User: The target is protein UXT homolog isoform X1 from Gordionus sp. m RMFG-2023, and the binder is a 72-residue miniprotein.

Target: MDQKSVIQYEYFINDKLKSNLKKLNEAREKINGKIENYVQTKDMIQTLQANDMKEIKIRTDIGCNFYMKAKIKNAEYIYIDIGLGLFAQMKLNEAASFIDKKVKLLDDRVEVINQDMCKVSALIRLYLNVMEPIVTALSI

Starting design: SLLDLIDEALEILENAGFDGDDATRRMMAALRSIRARVREDDGGHDDKDDRKFLEELRSAMIAFFLAQLSSQ

Backbone model:
């Protein structure tokens, strides 16, 4: 492989590693957004469980909340996003339990992404901070 | 120092979960060959031999990083 081709592969590798790290971070941010939505829903459920009557407002102005103005006394049921664009009707205690389980699964996925990001970061450090200096030292 | 950099590269390869696949072994072998030459060579020797070791290291490095990128 000639020297010019080797240099082009080195640029490609560096750009690809940085792109992979960015993609992993974007995937992590998407999952964290889902976790935040479930946590907000659980907070609403806990408020309903702690009080015998509330006017509930669910906002849709950012796509994270659904706005609804209603008086609910001893609300028993809520619709929960279960994935694939589907909602399931659950009792409040069942919905809180489902959310806890779903958040744990999402947290596990975030941890896998964190491990992958650590590996890609190690590759970037190896390439830029160790291998490039070695090659430079040998070329002089 | 060059020896310190080579030792750091080998440590990263051994400890960061890059299992003993062929590309990883080739990279480590190339690094070990250079380390042995540096330890042995206290004077100016044939630059053509040094270029041979550099070319193998570059080739092994490309193969290693491409293998890691395809396994992602």
């Amino acid at each position: 492989m000639d020297q010019k081709s080797v240099i082009q592969y080195e640029y490609f590798i560096n750009d690809k590693l940085k792109s992979n790290l960015k993609k992993l971070n974007e995937a992590r941010e998407k999952i964290n957004g889902k976790i935040e939505n479930y946590v907000q829903t659980k907070d609403m459920i806990q408020t309903l469980q702690a009080n015998d009557m509330k006017e509930i407002k669910i906002r849709t102005d950012i796509g994270c909340n659904f706005y609804m103005k209603a008086k609910i006394k001893n609300a028993e049921y809520i619709y929960i996003d279960i994935g694939l664009g589907l909602f399931a009707q659950m009792k409040l205690n069942e919905a809180a339990s489902f959310i806890d389980k779903k958040v744990k699964l999402l947290d596990d996925r975030v941890e896998v992404i964190n491990q992958d990001m650590c590996k890609v970061s190690a590759l970037i450090r190896l390439y830029l901070n160790v291998m490039e200096p070695i090659v430079t030292a040998l070329s002089i | 120092s060059l020896l310190d950099l080579i030792d750091e590269a080998l440590e990263i390869l051994e400890n960061a979960g890059f299992d003993g696949d062929d590309a990883t072994r080739r990279m480590m072998a190339a690094l070990r060959s250079i380390r042995a030459r540096v330890r042995e060579d206290d004077g100016g020797h044939d630059d053509k031999d040094d270029r041979k070791f550099l070319e193998e290291l570059r080739s092994a490095m490309i193969a290693f990083f491409l293998a890691q990128l395809s396994s992602q």

How does the binder sit?

Expert: Its first helix lies along the target from Arg125 to Ile134. Its third helix covers a largely hydrophobic surface that includes target Tyr9, Ile13, Leu123, Leu126 and Met131. All structures and binding effects here are model predictions, not experimental findings.

User: What happens with binder leucine 57 to asparagine and leucine 69 to aspartate?

Expert: Leu57 touches target Met131, and Leu69 meets target Ile13, Lys16 and Leu17. Predicted affinity decreases. Asn57 has no stable partner, while Asp69 keeps only target Lys16, forming a salt bridge that probably cannot repay the lost hydrophobic packing. The starting sequence remains the working design.

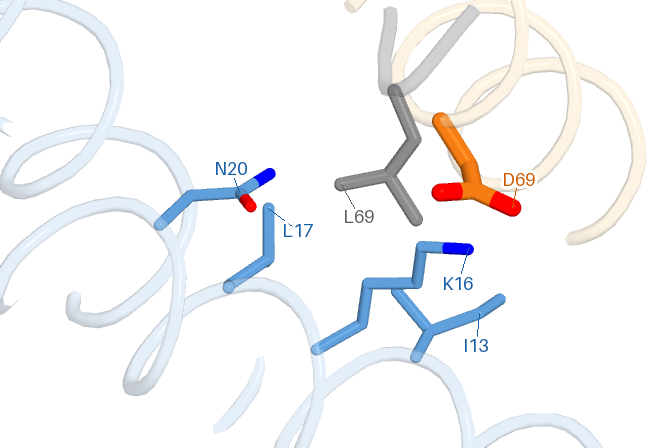
Leucine 69 to aspartate, with the old side chain gray, the new one orange, and target Ile13, Lys16 and Leu17 blue. In every panel, a dashed line is a polar contact in that particular model; the description keeps to bonds found in a majority of the models.

User: And isoleucine 62 to valine with leucine 66 to aspartate?

Expert: Ile62 rests on target Val6 and Tyr9, and Leu66 on target Tyr9 and Phe12. Predicted affinity is about the same, so neither edit is kept. Val62 touches target Met1 and Tyr9, and Asp66 hydrogen-bonds to that tyrosine, perhaps offsetting lost packing.

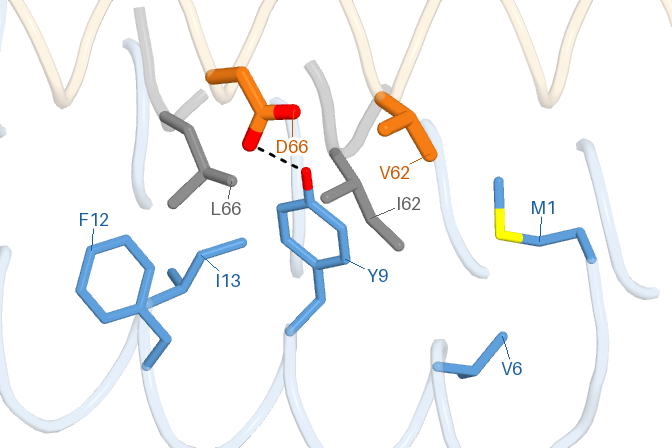
Isoleucine 62 to valine and leucine 66 to aspartate, near target Val6, Tyr9 and Phe12.

User: What about isoleucine 6 to glutamine and phenylalanine 64 to methionine?

Expert: Ile6 contacts target Ile134, while Phe64 covers target Leu123 and Leu126. The predicted loss is large. The mutant cannot be placed reliably, so its contacts offer no explanation.

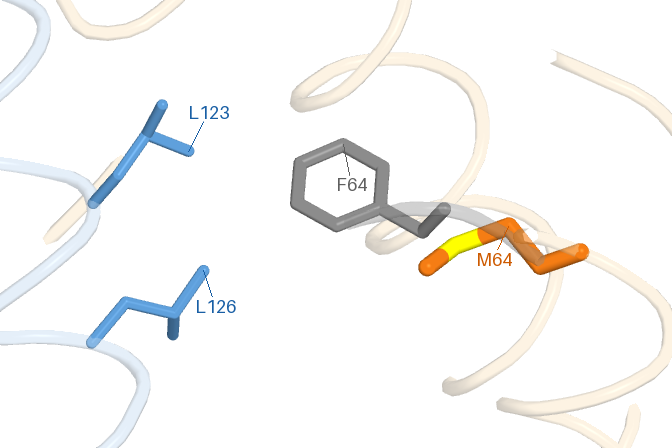
Phenylalanine 64 to methionine, overlaid on the earlier pose beside target Leu123 and Leu126.

User: Isoleucine 12 to valine and leucine 66 to lysine?

Expert: Ile12 lies against target Arg125 and Leu126, and Leu66 against target Tyr9 and Phe12. The pair is expected to hurt. Val12 retains only target Leu126, and Lys66 only target Tyr9. Reduced packing may be responsible, although the Asp66 mutant loses target Phe12 without a net penalty.

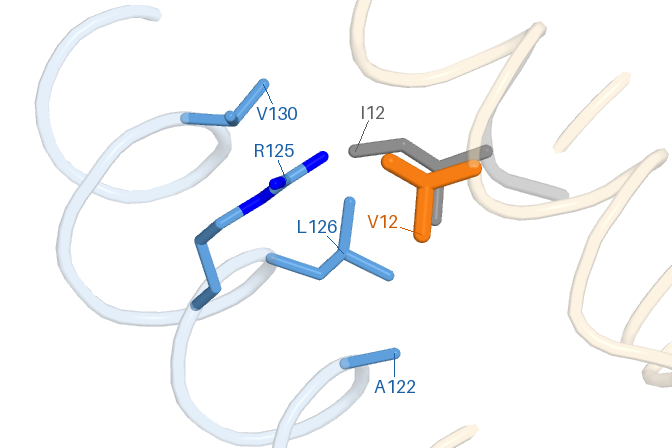
Isoleucine 12 to valine, beside target Arg125 and Leu126.

User: How about leucine 5 to phenylalanine and glutamine 72 to glutamate?

Expert: Leu5 touches target Pro133 and Ile134, while Gln72 only grazes the target. The modelled interaction is essentially unchanged, and the working design stays. Phe5 keeps target Pro133 and Glu72 has no lasting contact, so the ring and the charge seem to add little.

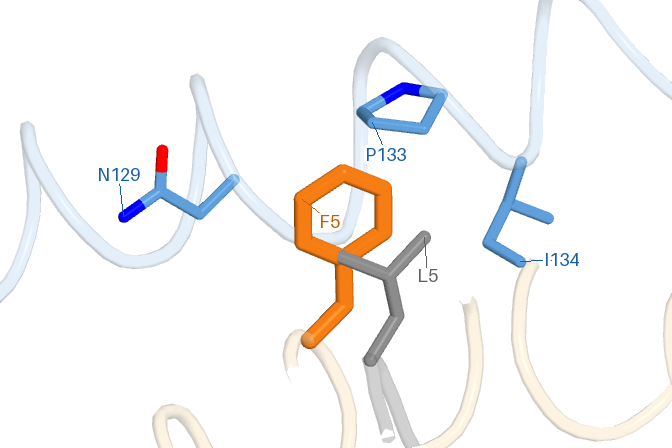
Leucine 5 to phenylalanine, near target Pro133 and Ile134.

User: And isoleucine 34 to arginine with leucine 54 to glutamine?

Expert: Both old residues touch target Leu138, and Leu54 also reaches target Val135 and Ser139. Predicted affinity increases, and this mutant becomes the working design. Gln54 keeps target Leu138, while Arg34 has no stable partner. The first helix loses contacts with target Ile134, but binder Glu8 gains a hydrogen bond to target Asn129, and binder Ala9 and Ile12 pick up target Val130 and Ala122, respectively. That rearrangement may explain the gain, though neither edit can be credited alone.

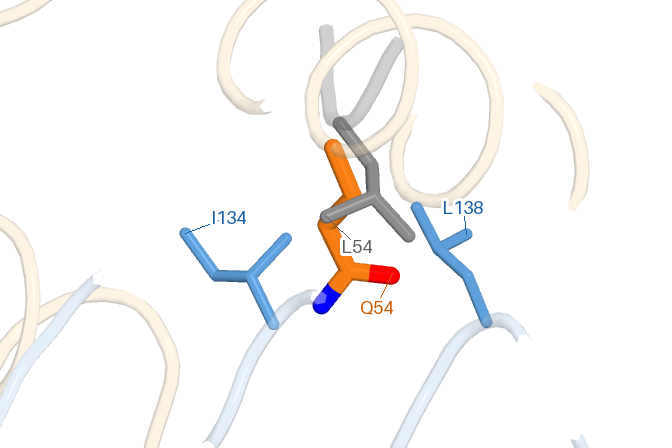
Leucine 54 to glutamine near target Ile134 and Leu138, with the old binder overlaid on the new pose.

User: What about glycine 44 to proline and methionine 61 to leucine?

Expert: Gly44 sits in a loop with no regular target contact, and Met61 touches target Leu126, Val130 and Met131. The pair is predicted to stabilize the complex, so both edits join the working design. Leu61 keeps target Leu126 and Met131, and Pro44 gains no partner. The contacts do not explain this, but proline may stiffen the loop, and leucine has less flexibility to lose than methionine.

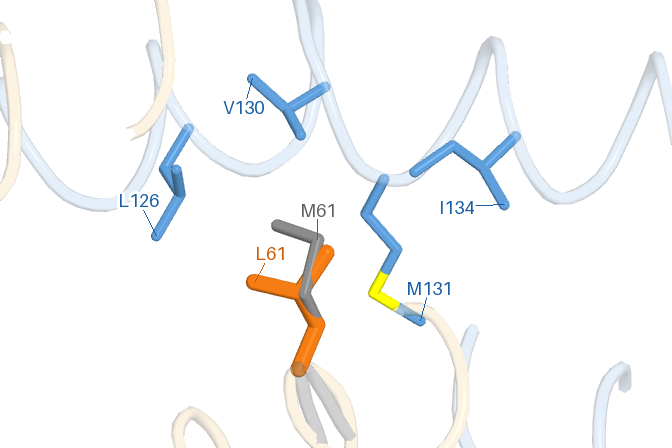
Methionine 61 to leucine, among target Leu126, Val130 and Met131.

User: Phenylalanine 18 to arginine and leucine 66 to phenylalanine?

Expert: Phe18 leans on target Lys119 and Leu123, and Leu66 on target Tyr9 and Phe12. Predicted affinity decreases sharply, and no dependable pose emerges. Arginine might be repelled by target Lys119, but the edits cannot be separated.

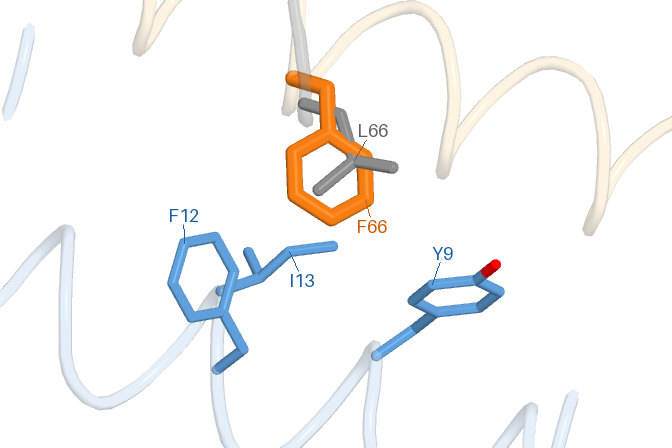
Leucine 66 to phenylalanine, beside target Tyr9, Phe12 and Ile13.

User: What do leucine 57 to glutamine and arginine 58 to valine do?

Expert: Leu57 now touches target Ile134, and Arg58 spans target Val6, Val135 and Leu138. These edits are expected to hurt badly. The mutant's placement is uncertain, but added polarity at 57 and shorter reach at 58 could both leave hydrophobic surface poorly covered.

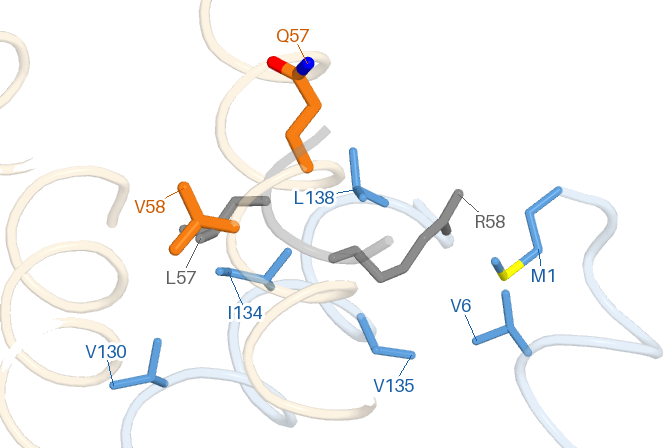
Leucine 57 to glutamine and arginine 58 to valine, overlaid on the earlier pose near target Val6, Ile134, Val135 and Leu138.

User: And leucine 5 to arginine with phenylalanine 65 to tyrosine?

Expert: Leu5 touches target Pro133, while Phe65 nestles among target Ile13, Leu123, Leu126, Tyr127 and Met131. The modelled interaction gets much weaker. Arg5 hydrogen-bonds to the target backbone at Asn129, and Tyr65 does so at Leu123 and Tyr127, but binder Glu8 loses target Asn129. Burying a hydroxyl may cost more than its bonds return, and Arg5 may share the blame.

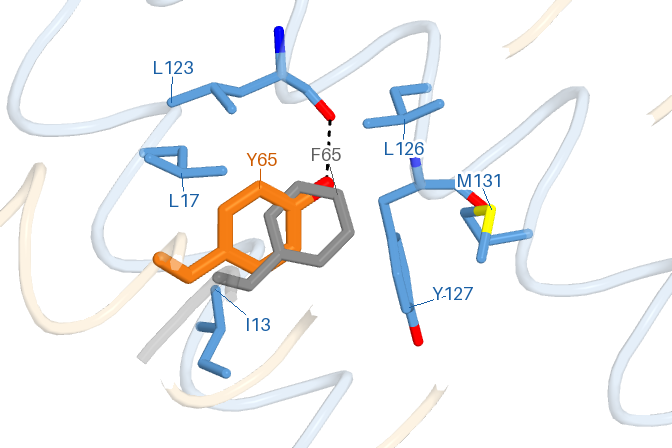
Phenylalanine 65 to tyrosine, among target Ile13, Leu123 and Tyr127.

User: How about leucine 61 to phenylalanine and phenylalanine 64 to methionine?

Expert: Leu61 contacts target Leu126 and Met131, and Phe64 contacts target Leu123 and Leu126. There is a predicted loss. Phe61 additionally reaches target Ile13, Leu123 and Tyr127, but the pose shifts, Met64 keeps only target Leu123, and binder Glu8 and Arg51 lose hydrogen bonds. The bulkier ring may push the binder out of position.

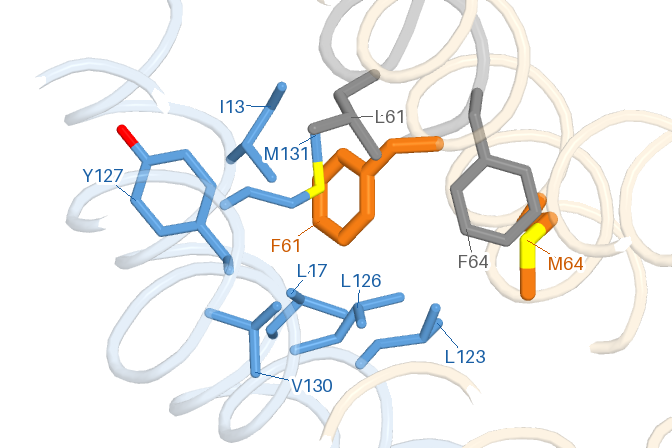
Leucine 61 to phenylalanine and phenylalanine 64 to methionine, near target Leu123, Leu126 and Met131.

User: Arginine 51 to leucine and leucine 61 to glutamine?

Expert: Arg51 hydrogen-bonds to the backbone of target Leu138, and Leu61 sits on target Leu126 and Met131. The pair is predicted to destabilize the complex greatly. Leu51 makes no lasting contact, Gln61 keeps only target Met131, and binder Glu8 loses target Asn129. Lost hydrogen bonds and a polar group on hydrophobic surface are both plausible causes.

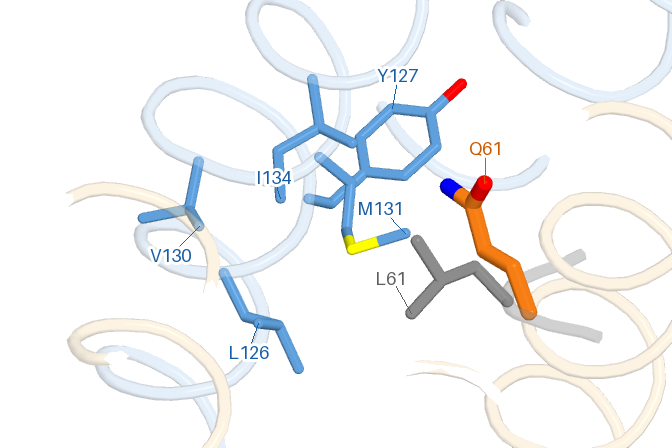
Leucine 61 to glutamine, beside target Leu126 and Met131.

User: What about glutamine 54 to tryptophan and leucine 66 to methionine?

Expert: Gln54 touches target Leu138, and Leu66 touches target Tyr9 and Phe12. Predicted affinity holds roughly level, so neither edit is carried forward. Met66 keeps the same partners, and Trp54 adds target Ile134 with no apparent benefit.

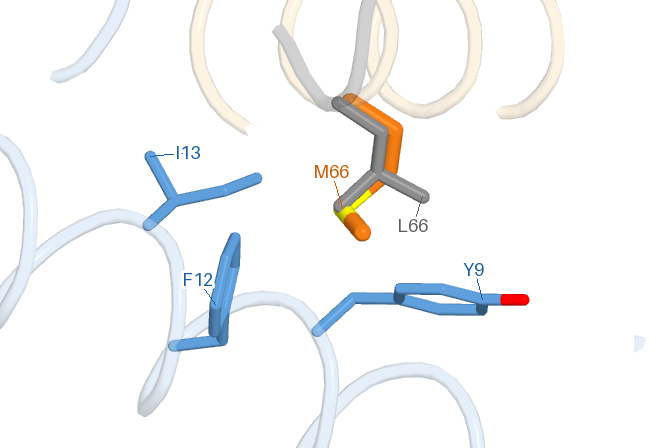
Leucine 66 to methionine, beside target Tyr9 and Phe12.

User: And glutamine 54 to tryptophan with arginine 58 to phenylalanine?

Expert: Both old residues contact target Leu138, and Arg58 also meets target Val6 and Val135. This brings a large predicted loss. Trp54 touches target Ile134, Ala137 and Leu138, while Phe58 trades target Leu138 for Met1, Met131 and Ile134. The contacts do not explain the drop, but Trp54 is tolerated alongside Met66, which points toward the replacement of Arg58.

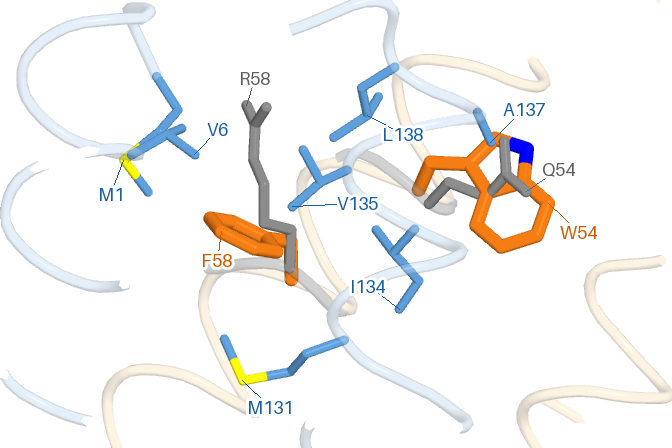
Glutamine 54 to tryptophan and arginine 58 to phenylalanine, near target Val6, Ile134 and Leu138.

User: Isoleucine 12 to leucine and phenylalanine 64 to leucine?

Expert: Ile12 fits against target Ala122, Arg125 and Leu126, and Phe64 against target Leu123 and Leu126. The modelled interaction gets far weaker, with no trustworthy pose. Both replacements are hydrophobic, which suggests that shape matters at one or both positions.

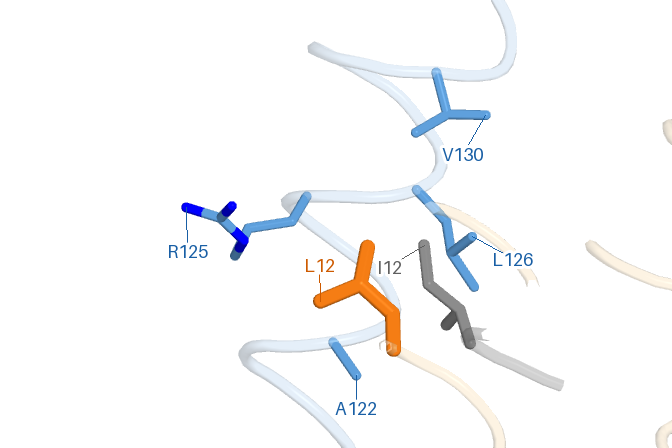
Isoleucine 12 to leucine, near target Ala122, Arg125 and Leu126.

User: What happens with glutamine 54 to alanine and leucine 66 to proline?

Expert: Gln54 rests on target Leu138, and Leu66 on target Tyr9 and Phe12. Predicted affinity decreases steeply. Both new residues merely brush the target. Proline lacks the backbone hydrogen that helices rely on, so it may also distort the third helix.

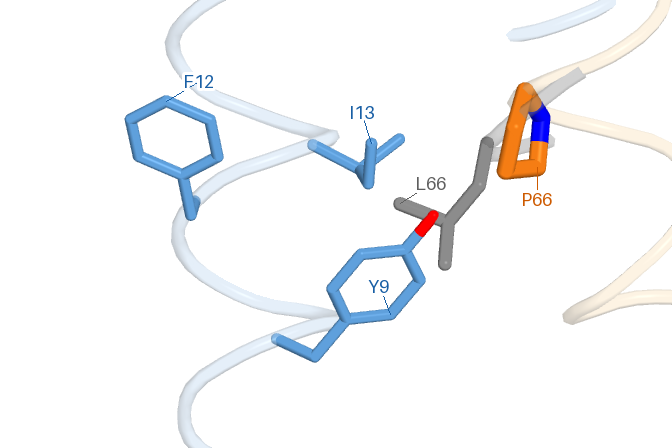
Leucine 66 to proline, beside target Tyr9 and Phe12.

User: And glutamate 8 to aspartate with phenylalanine 65 to glutamine?

Expert: Glu8 forms a salt bridge with target Arg125 and a hydrogen bond with target Asn129, while Phe65 occupies the hydrophobic patch around target Ile13 and Tyr127. The edits are expected to hurt severely. No reliable pose results, but aspartate may be too short for those bonds, and glutamine probably replaces the ring poorly.

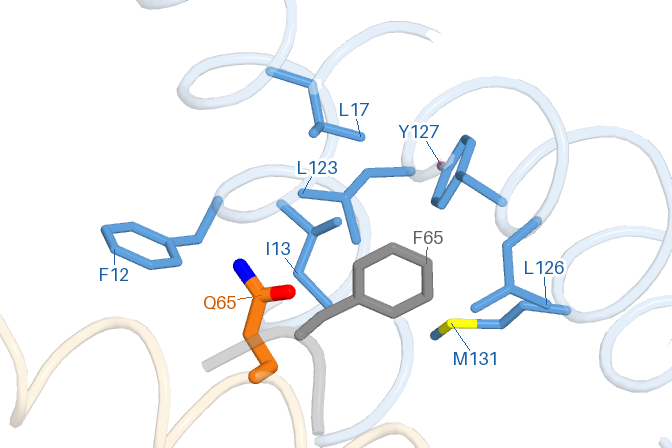
Phenylalanine 65 to glutamine, overlaid on the earlier pose among target Ile13, Leu123 and Tyr127.

User: Which design comes out best, and what does this target want?

Expert: The best carries isoleucine 34 to arginine, glycine 44 to proline, leucine 54 to glutamine and methionine 61 to leucine. It shows a large predicted gain over the start, with a confidently modelled interface.

Final design: SLLDLIDEALEILENAGFDGDDATRRMMAALRSRRARVREDDGPHDDKDDRKFQEELRSALIAFFLAQLSSQ

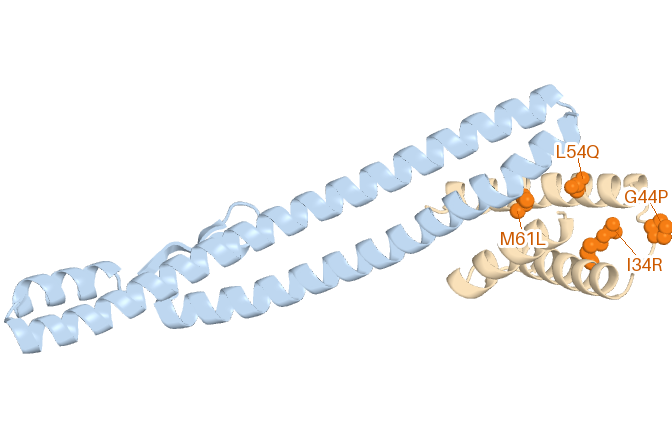
The final complex, with the target pale blue, the binder pale orange and the changed side chains as orange spheres.

Because the edits come in pairs, lessons about single positions are inferences. The predictions favor a hydrophobic binder core of Ile12, Leu61, Phe64 and Phe65 against the target surface around Leu123, Leu126 and Met131, flanked by binder Phe18, Leu57 and Leu69. Around it they favor long, charged side chains: Glu8 for target Arg125 and Asn129, Arg51 for the backbone of target Leu138, and Arg58 across target Val6 and Val135.

They also favor binder Arg34 with Gln54, and Pro44 with Leu61, while positions 54, 62 and 66 allow some variety. They argue against polar groups or altered shapes in the core, replacing Arg58, and proline in the third helix. Extra contacts alone do not ensure a predicted gain.